# Side-chain swaps in a minibinder against a phage portal protein

The target is a phage portal protein from Bacillota.

Target sequence: MDMKYFMRAELKQDEIVEIPGIEIFKDEKGKLIPFKVKVLGTEEVNDIRKAFSKKRIVMDEKGKRLFDKLGRPVLSDETDTEAATRRLVVEALIYPDLKDPELMKFYEAKDVMEMPFKLFKNPKHWAYVSNAVAEVLGINSDEAVSDDELINEAKNS

Starting binder sequence: MNKLEKITLLLQIKDIVKERLKDYKAEIYIRLNKKKNGASLKIRVKMNPKEKYYFFLFLILNDEDIEEEVKLFYKRFDNVLEKIKELEKQ

The predicted pose of the binder on its target:
């Protein structure tokens, strides 16, 4: 068995994706400033998601703890998806750099996690950027569908 | 705009984009957000020979401002094509 087929130097390099910017950020000629997104590694994405997850004690409809057969409290995972998404954008969006000290000073942000909502205050802008980053990272749960399947789905709506 | 109209519009735009990108390595997808009844068109254009540099382009159709979102999408698409052609000349 020869491992040389799995030795790829390009896997040691960061992957950068350019996406179109948003209307409010233009250069001197009125042209949209493109954004650049770093394709974060699988481990980094998982670490970010885990950092915003907590175990919660499961309650019944009367507000009492549920217990399993061994008398242990039943736990479920609770993820702060909004905060995890903001952190993913902070880490993946490298231009504009949301960690830039001069940019943070301009927006009077005391925490880098405030920066996504400073630059993308308009909900349409935030929706565009967060979806673009999720697509670049391959973490959207949506699936590609055939044209025929799309037409059938629309008819059943 | 109802769901059928959104999907029909995205299929029409996909056909236009596919024709304009026929000379490039482009992946064009339509995706459905089943929980929010939204639909999106997503485009990935891979720049040869530097495989670590891509263009992504998105059109997201929700219930509001669809005509404006489509106009903005075509503006962004034209800008991407212009940049691709500039990079080809280098």

All structures and binding changes are computed rather than measured, and reflect how a predictive model judges each variant's interface.

## Trial 1: arginine in place of Leu32, leucine in place of Tyr53

Predicted affinity increases, and this variant becomes the working design. On the binder's first strand, Leu32 rested against target Leu150 and Glu153. Arginine forms salt bridges with target Glu143 and Glu153, plus a backbone hydrogen bond to Glu143. On the third strand, Leu53 still touches target Glu18 but lacks tyrosine's hydrogen bond. Charge pairing plausibly explains the gain, though neither swap is tested alone.

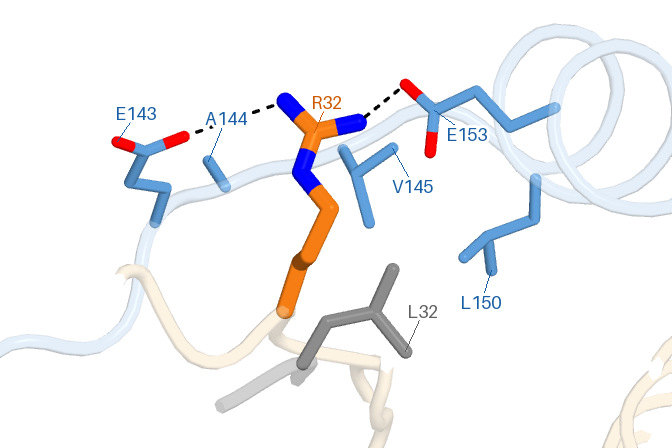
Arginine (orange) in place of Leu32 (gray), with target residues including Glu143, Val145 and Glu153 in blue. These views use one predicted model apiece and draw its polar contacts as dashes; a bond that most other predictions lack is treated as absent in the text.

## Trial 2: isoleucine in place of both Lys3 and Phe58, leucine in place of Arg76

The modelled interaction gets weaker. Ile3 preserves the contact with target Ala154, but Ile58 reaches only target Tyr128, where phenylalanine also covered Asn131 and Ala132. On the binder's second helix, Leu76 keeps target Pro20 and exchanges Tyr128 for the target's Leu32. Binder Arg32 also loses its bonds to target Glu143, so the cost may be spread over several sites.

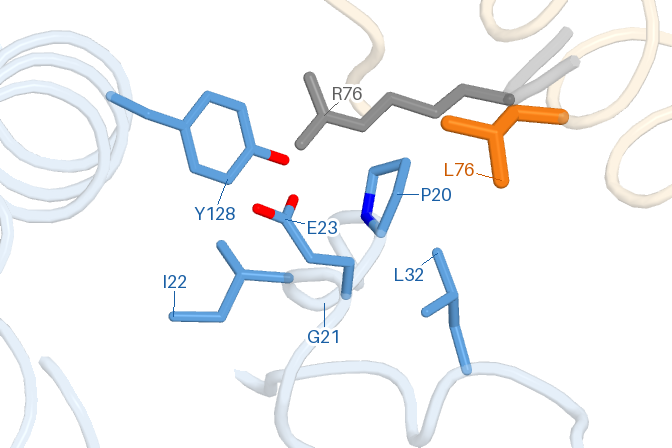
Leucine in place of Arg76, with target Pro20, Leu32 and Tyr128.

## Trial 3: tyrosine in place of Lys3, glutamate in place of Leu4, serine in place of Lys52, methionine in place of Leu57

Predicted binding is reduced. Tyr3 and Glu4 gain hydrogen bonds to target Glu153 and Ser157, respectively, and Met57 stays against target Pro20. Ser52, however, gives up lysine's contacts with target Glu10 and Glu15 and its backbone pairing with Ile16, which may outweigh the new bonds.

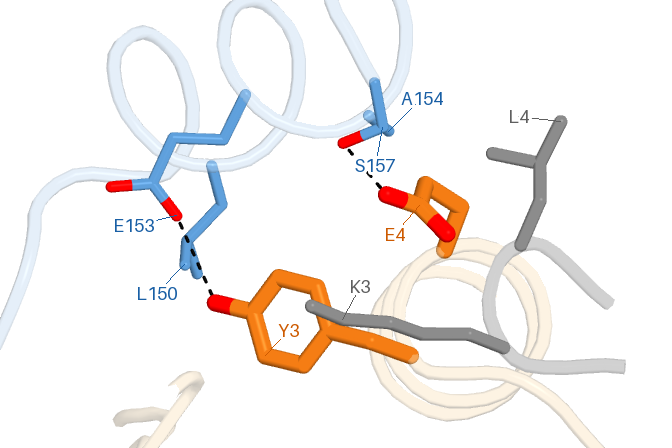
Glutamate in place of Leu4 and tyrosine in place of Lys3, with target Glu153 and Ser157 and the old binder overlaid on the new pose.

## Trial 4: arginine in place of Lys3, threonine in place of Ile30

Predicted binding is essentially unchanged, and neither swap is kept. Arg3 trades contact with target Ala154 for a salt bridge to Glu153. Thr30 remains against target Leu150 and adds hydrogen bonds to the Val145 backbone. Such polar bonds may only repay the cost of displacing water.

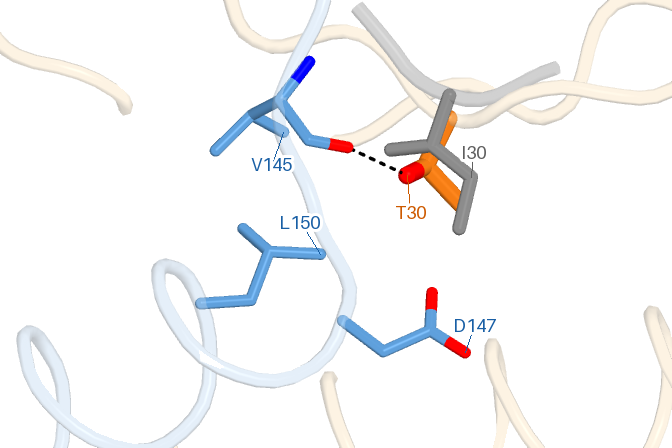
Threonine in place of Ile30, with target Val145, Asp147 and Leu150.

## Trial 5: phenylalanine in place of Leu4, aspartate in place of Arg76

This pair comes out behind in the prediction. Leu4 lay against target Ala154 and Lys155, and Arg76 against target Pro20 and Tyr128. The variant cannot be placed reliably on the target, so there are no new contacts to explain the result.

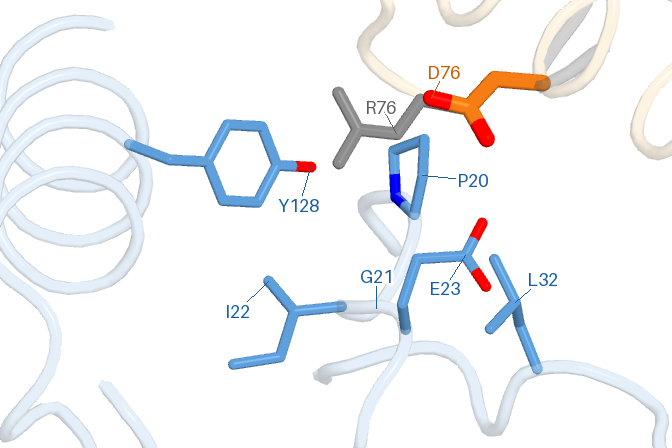
Aspartate in place of Arg76, with target Pro20, Glu23 and Tyr128.

## Trial 6: leucine in place of Ile30, histidine in place of Lys42, isoleucine in place of Phe58

Predicted affinity increases sharply, and all three swaps enter the working design. Leu30 keeps the contact with target Leu150, adds Val145 and Asp147, and pairs with the Val145 backbone. On the second strand, His42 stays against target Glu135 without lysine's salt bridges, while Ile58 only grazes target Tyr128. Since threonine made the same backbone bond without a net gain, leucine's broader nonpolar fit is a plausible, though unisolated, contributor.

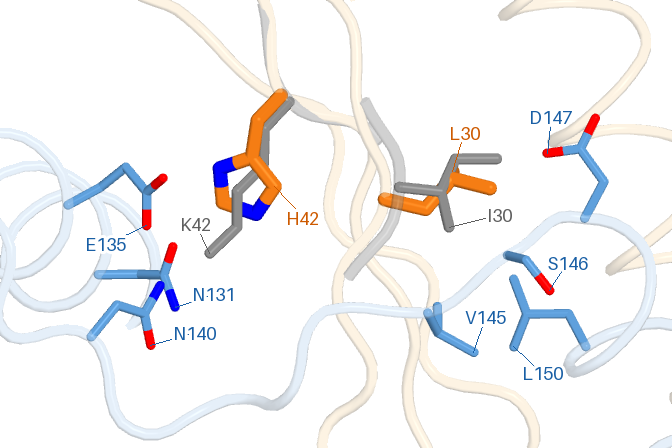
Leucine in place of Ile30 and histidine in place of Lys42, with target Glu135, Val145, Asp147 and Leu150.

## Trial 7: glycine in place of Ile7, glutamine in place of Lys83

The result is a weaker modelled interaction. On the first helix, Ile7 covered target Leu150 and Ile151; glycine scarcely reaches them and generally destabilizes helices. Neutral Gln83 forfeits the salt bridge to target Glu18. Either loss could matter.

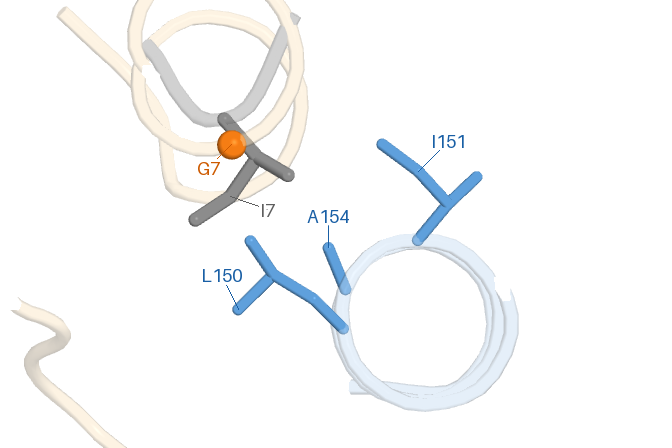
Glycine in place of Ile7, with target Leu150, Ile151 and Ala154.

## Trial 8: isoleucine in place of Leu11, histidine in place of Phe56, arginine in place of Lys83

Predicted binding is greatly reduced. Ile11 retains target Asp147 and Ile151, but His56 leaves phenylalanine's site on target Tyr128, Asn131 and Ala132 for Glu135 and the Glu18 backbone, suggesting that the third strand slips. Arg83 keeps the salt bridge to target Glu18 but nears target Lys36, and binder Asp15 approaches target Asp147. Both like-charge pairs may repel.

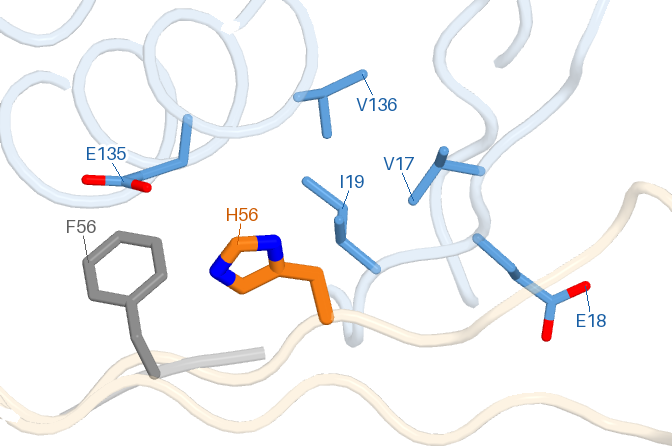
Histidine in place of Phe56, with target Glu18 and Glu135 and the old binder overlaid on the new pose.

## Trial 9: glutamine in place of Arg31, arginine in place of Lys34, tyrosine in place of Arg44, histidine in place of Leu53

Predicted affinity decreases steeply. Gln31 holds target Asp142 but loses arginine's salt bridge to Glu135. Arg34 exchanges a salt bridge to target Glu143 for a hydrogen bond to Asp142, and Tyr44 drops the bond to the target's Glu135 backbone. His53 adds a hydrogen bond to target Glu18, apparently too little to offset removing positive charge beside an acidic surface.

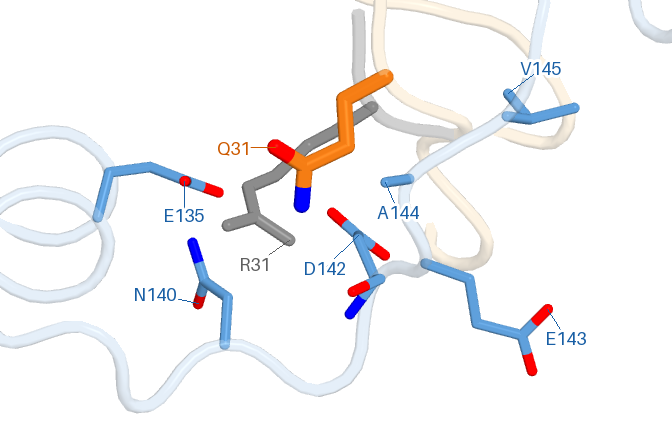
Glutamine in place of Arg31, with target Glu135, Asp142 and Glu143.

## Trial 10: valine in place of Lys3, lysine in place of Tyr29

The prediction puts this variant about level with the working design, which is retained. Val3 still touches target Ala154, and Lys29 replaces tyrosine's hydrogen bond to target Glu135 with a salt bridge. Both positions keep a partner, which may explain the tolerance.

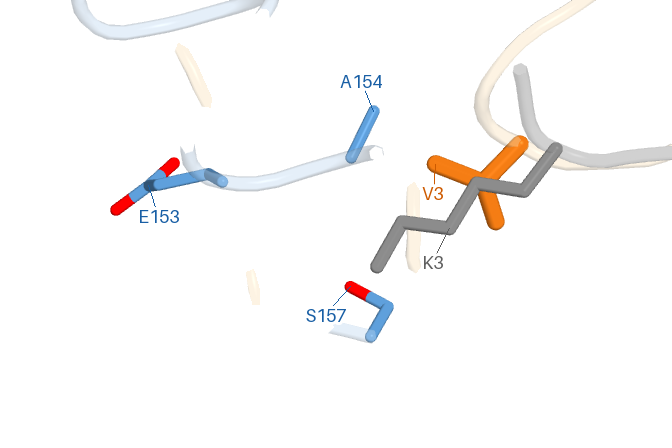
Valine in place of Lys3, with target Glu153, Ala154 and Ser157.

## Trial 11: tyrosine in place of Thr8, lysine in place of Gln12, glutamate in place of Pro49, histidine in place of Phe56

The modelled interaction gets much stronger, and the working design takes all four swaps. Thr8 had no consistent partner, whereas tyrosine reaches target Ile151, extending the first helix's nonpolar face. Binder positions 12 and 49 make no lasting contact before or after. His56 here occupies phenylalanine's site on target Tyr128, Asn131 and Ala132, so histidine need not cause the displacement seen in trial 8. Tyr8 offers the most visible explanation, but the others may contribute.

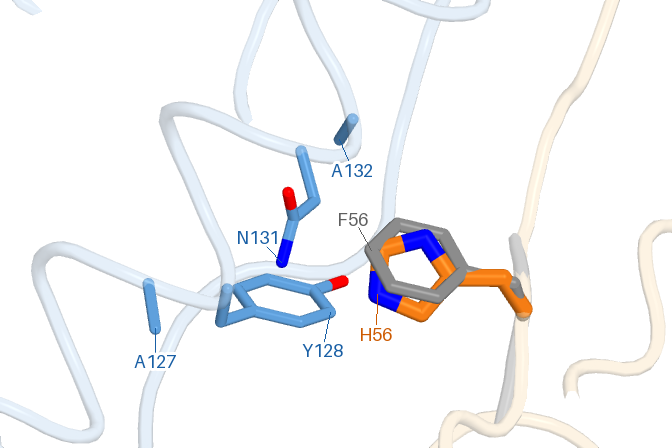
Histidine in place of Phe56, with target Tyr128, Asn131 and Ala132.

## Trial 12: isoleucine in place of Leu11, arginine in place of Leu53

This variant falls far behind in the prediction. The binder shifts, and Arg53 leaves target Glu18 for Ile16 and the Asp14 backbone. Ile11 keeps leucine's partners, yet binder Asp15 again approaches target Asp147. Both variants carrying Ile11 fare poorly, hinting that a beta-branched side chain fits this helix position badly.

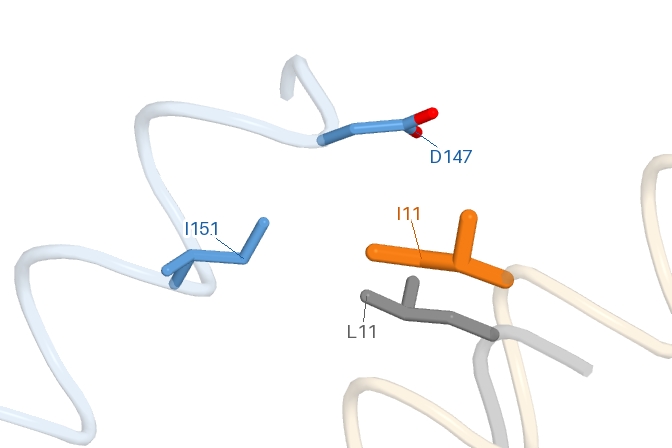
Isoleucine in place of Leu11, with target Asp147 and Ile151.

## Trial 13: phenylalanine in place of His42, valine in place of both Ile58 and Leu72

A large decrease in predicted affinity follows. Phe42 meets target Glu135 as histidine did, and Val72, like leucine, only brushes target Glu23. The shorter Val58 loses target Asn131, while binder Tyr54 comes away from target Ile19 and Ala132. Looser packing along the third strand may be responsible.

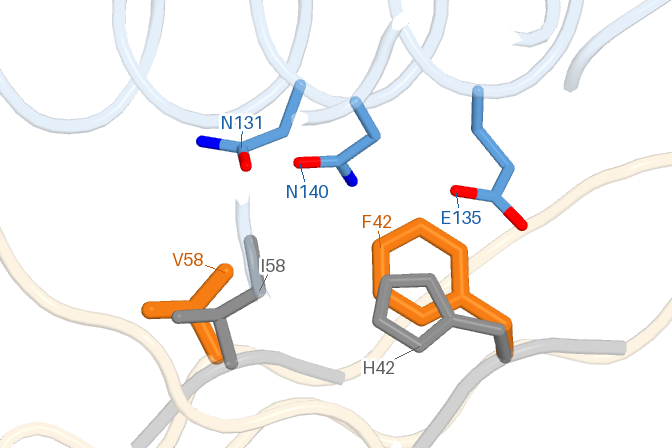
Phenylalanine in place of His42 and valine in place of Ile58, with target Asn131, Glu135 and Asn140.

## Trial 14: glutamine in place of Tyr29, tyrosine in place of both His42 and Arg76

The modelled interaction becomes much weaker. Gln29 leaves target Glu135 for Ala144, although Tyr42 keeps Glu135 and adds a hydrogen bond to target Asn140. Arg76 lay against target Pro20 and Tyr128, bonded to the Gly21 backbone and paired with Glu23. Uncharged tyrosine reproduces none of these interactions, probably a substantial loss.

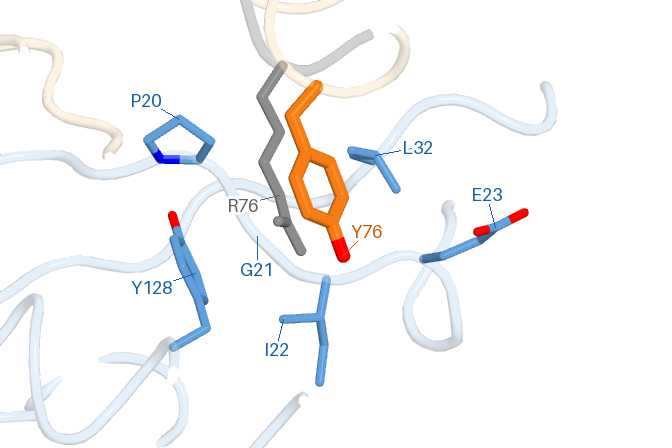
Tyrosine in place of Arg76, with target Pro20, Gly21, Glu23 and Tyr128.

## Trial 15: isoleucine in place of Leu30, leucine in place of Arg32, lysine in place of Leu53

Predicted binding is severely reduced. The first strand keeps its backbone pairing, but Ile30 trades target Asp147 for Leu150, and binder Leu32 cannot form arginine's salt bridges to target Glu143 and Glu153. Lys53 loses target Glu18, as arginine did there, so an opposite charge nearby does not guarantee a salt bridge.

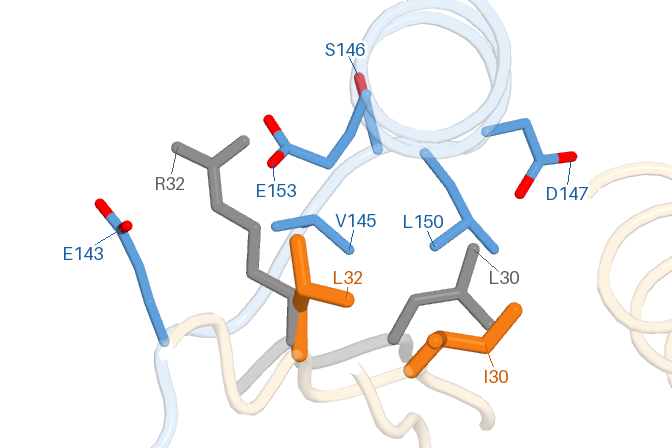
Leucine in place of Arg32 and isoleucine in place of Leu30, with target Glu143, Val145 and Glu153.

## Trial 16: valine in place of Glu69, methionine in place of Glu82

Predicted affinity drops sharply. These second-helix glutamates formed salt bridges with target Lys124 and Lys31, respectively, and neither nonpolar replacement finds a stable partner. The two charge pairs may help anchor this helix.

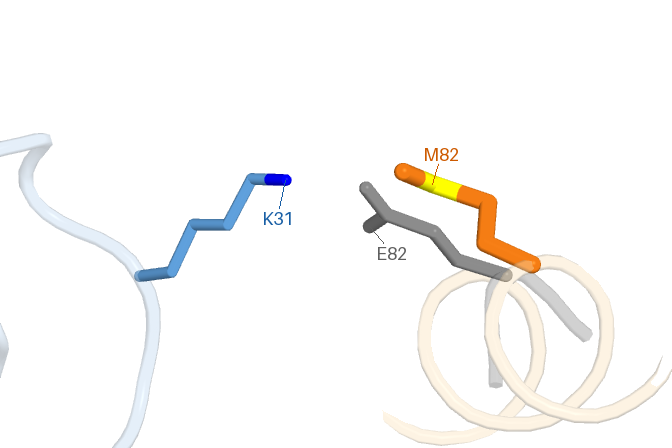
Methionine in place of Glu82, with target Lys31.

## Trial 17: tyrosine in place of Arg31, histidine in place of Arg44, arginine in place of Val80, tryptophan in place of Glu86

The combination comes out far behind in the prediction. Both original arginines engaged target Glu135, Val80 rested on target Pro20, and Glu86 skimmed target Lys31. The new complex is too uncertain to show which swap is responsible.

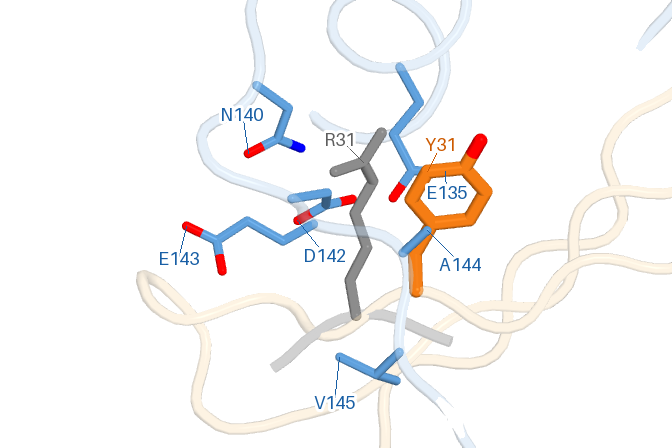
Tyrosine in place of Arg31, with target Glu135, Asp142 and Glu143.

## Trial 18: alanine in place of Arg32, lysine in place of Tyr54

Predicted binding is reduced. Both positions keep their backbone hydrogen bonds, but Ala32 loses the salt bridges to target Glu143 and Glu153. Lys54 gains one to target Glu15 while vacating tyrosine's site among target Ile19, Ala132, Glu135 and Val136. That largely nonpolar patch probably suits a ring better.

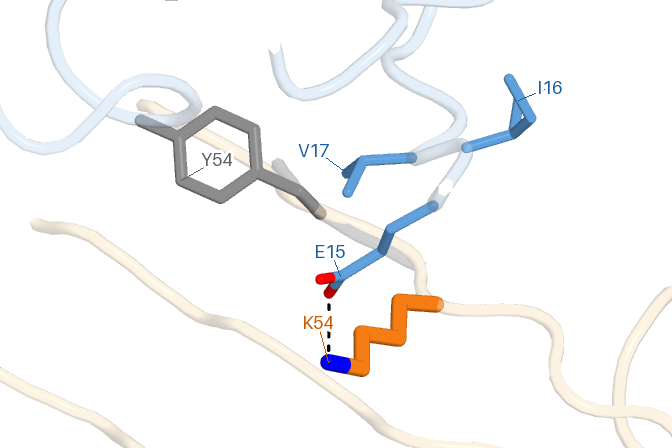
Lysine in place of Tyr54, with target Glu15, Ile16 and Val17 and the old binder overlaid on the new pose.

## The resulting design and what the predictions favor

The best design is that of trial 11, which also carries the swaps from trials 1 and 6. Its interface is modelled with confidence, and its predicted binding is much stronger than the starting binder's.

Final sequence: MNKLEKIYLLLKIKDIVKERLKDYKAEIYLRRNKKKNGASLHIRVKMNEKEKLYFHLILILNDEDIEEEVKLFYKRFDNVLEKIKELEKQ

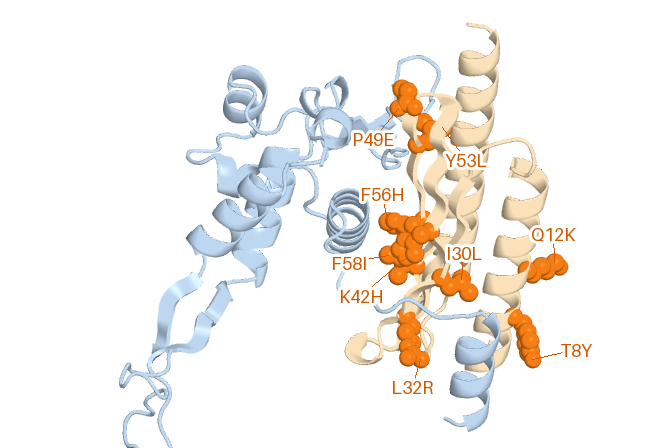
The whole final complex, with the target pale blue, the binder pale orange and side chains that differ from the start as orange spheres.

Because swaps always come in groups, preferences at single positions remain inferences. The predictions favor backbone pairing at two sites: binder Leu30 and Arg32 with target Val145 and Glu143, and the binder's third strand with target Glu18. They also favor sizeable hydrophobic side chains at binder positions 4, 7, 8, 11 and 30, along the target's Val145 to Lys155 stretch. On the third strand, the preferred pattern is leucine at 53 and rings at 54 and 56, facing the target helix from Tyr128 to Val136.

The favored charges complement the target locally: binder Arg31, Arg32, Arg44, Arg76 and Lys83 near acidic residues, and binder Glu69 and Glu82 opposite lysines. Binder Tyr29 and His42 add contact with target Glu135, while position 3 appears tolerant. The predictions argue against stripping those charges, shrinking binder Ile7, or putting isoleucine at 11 or a positive charge at 53, and they rarely reward a new hydrogen bond that comes with the loss of established contacts.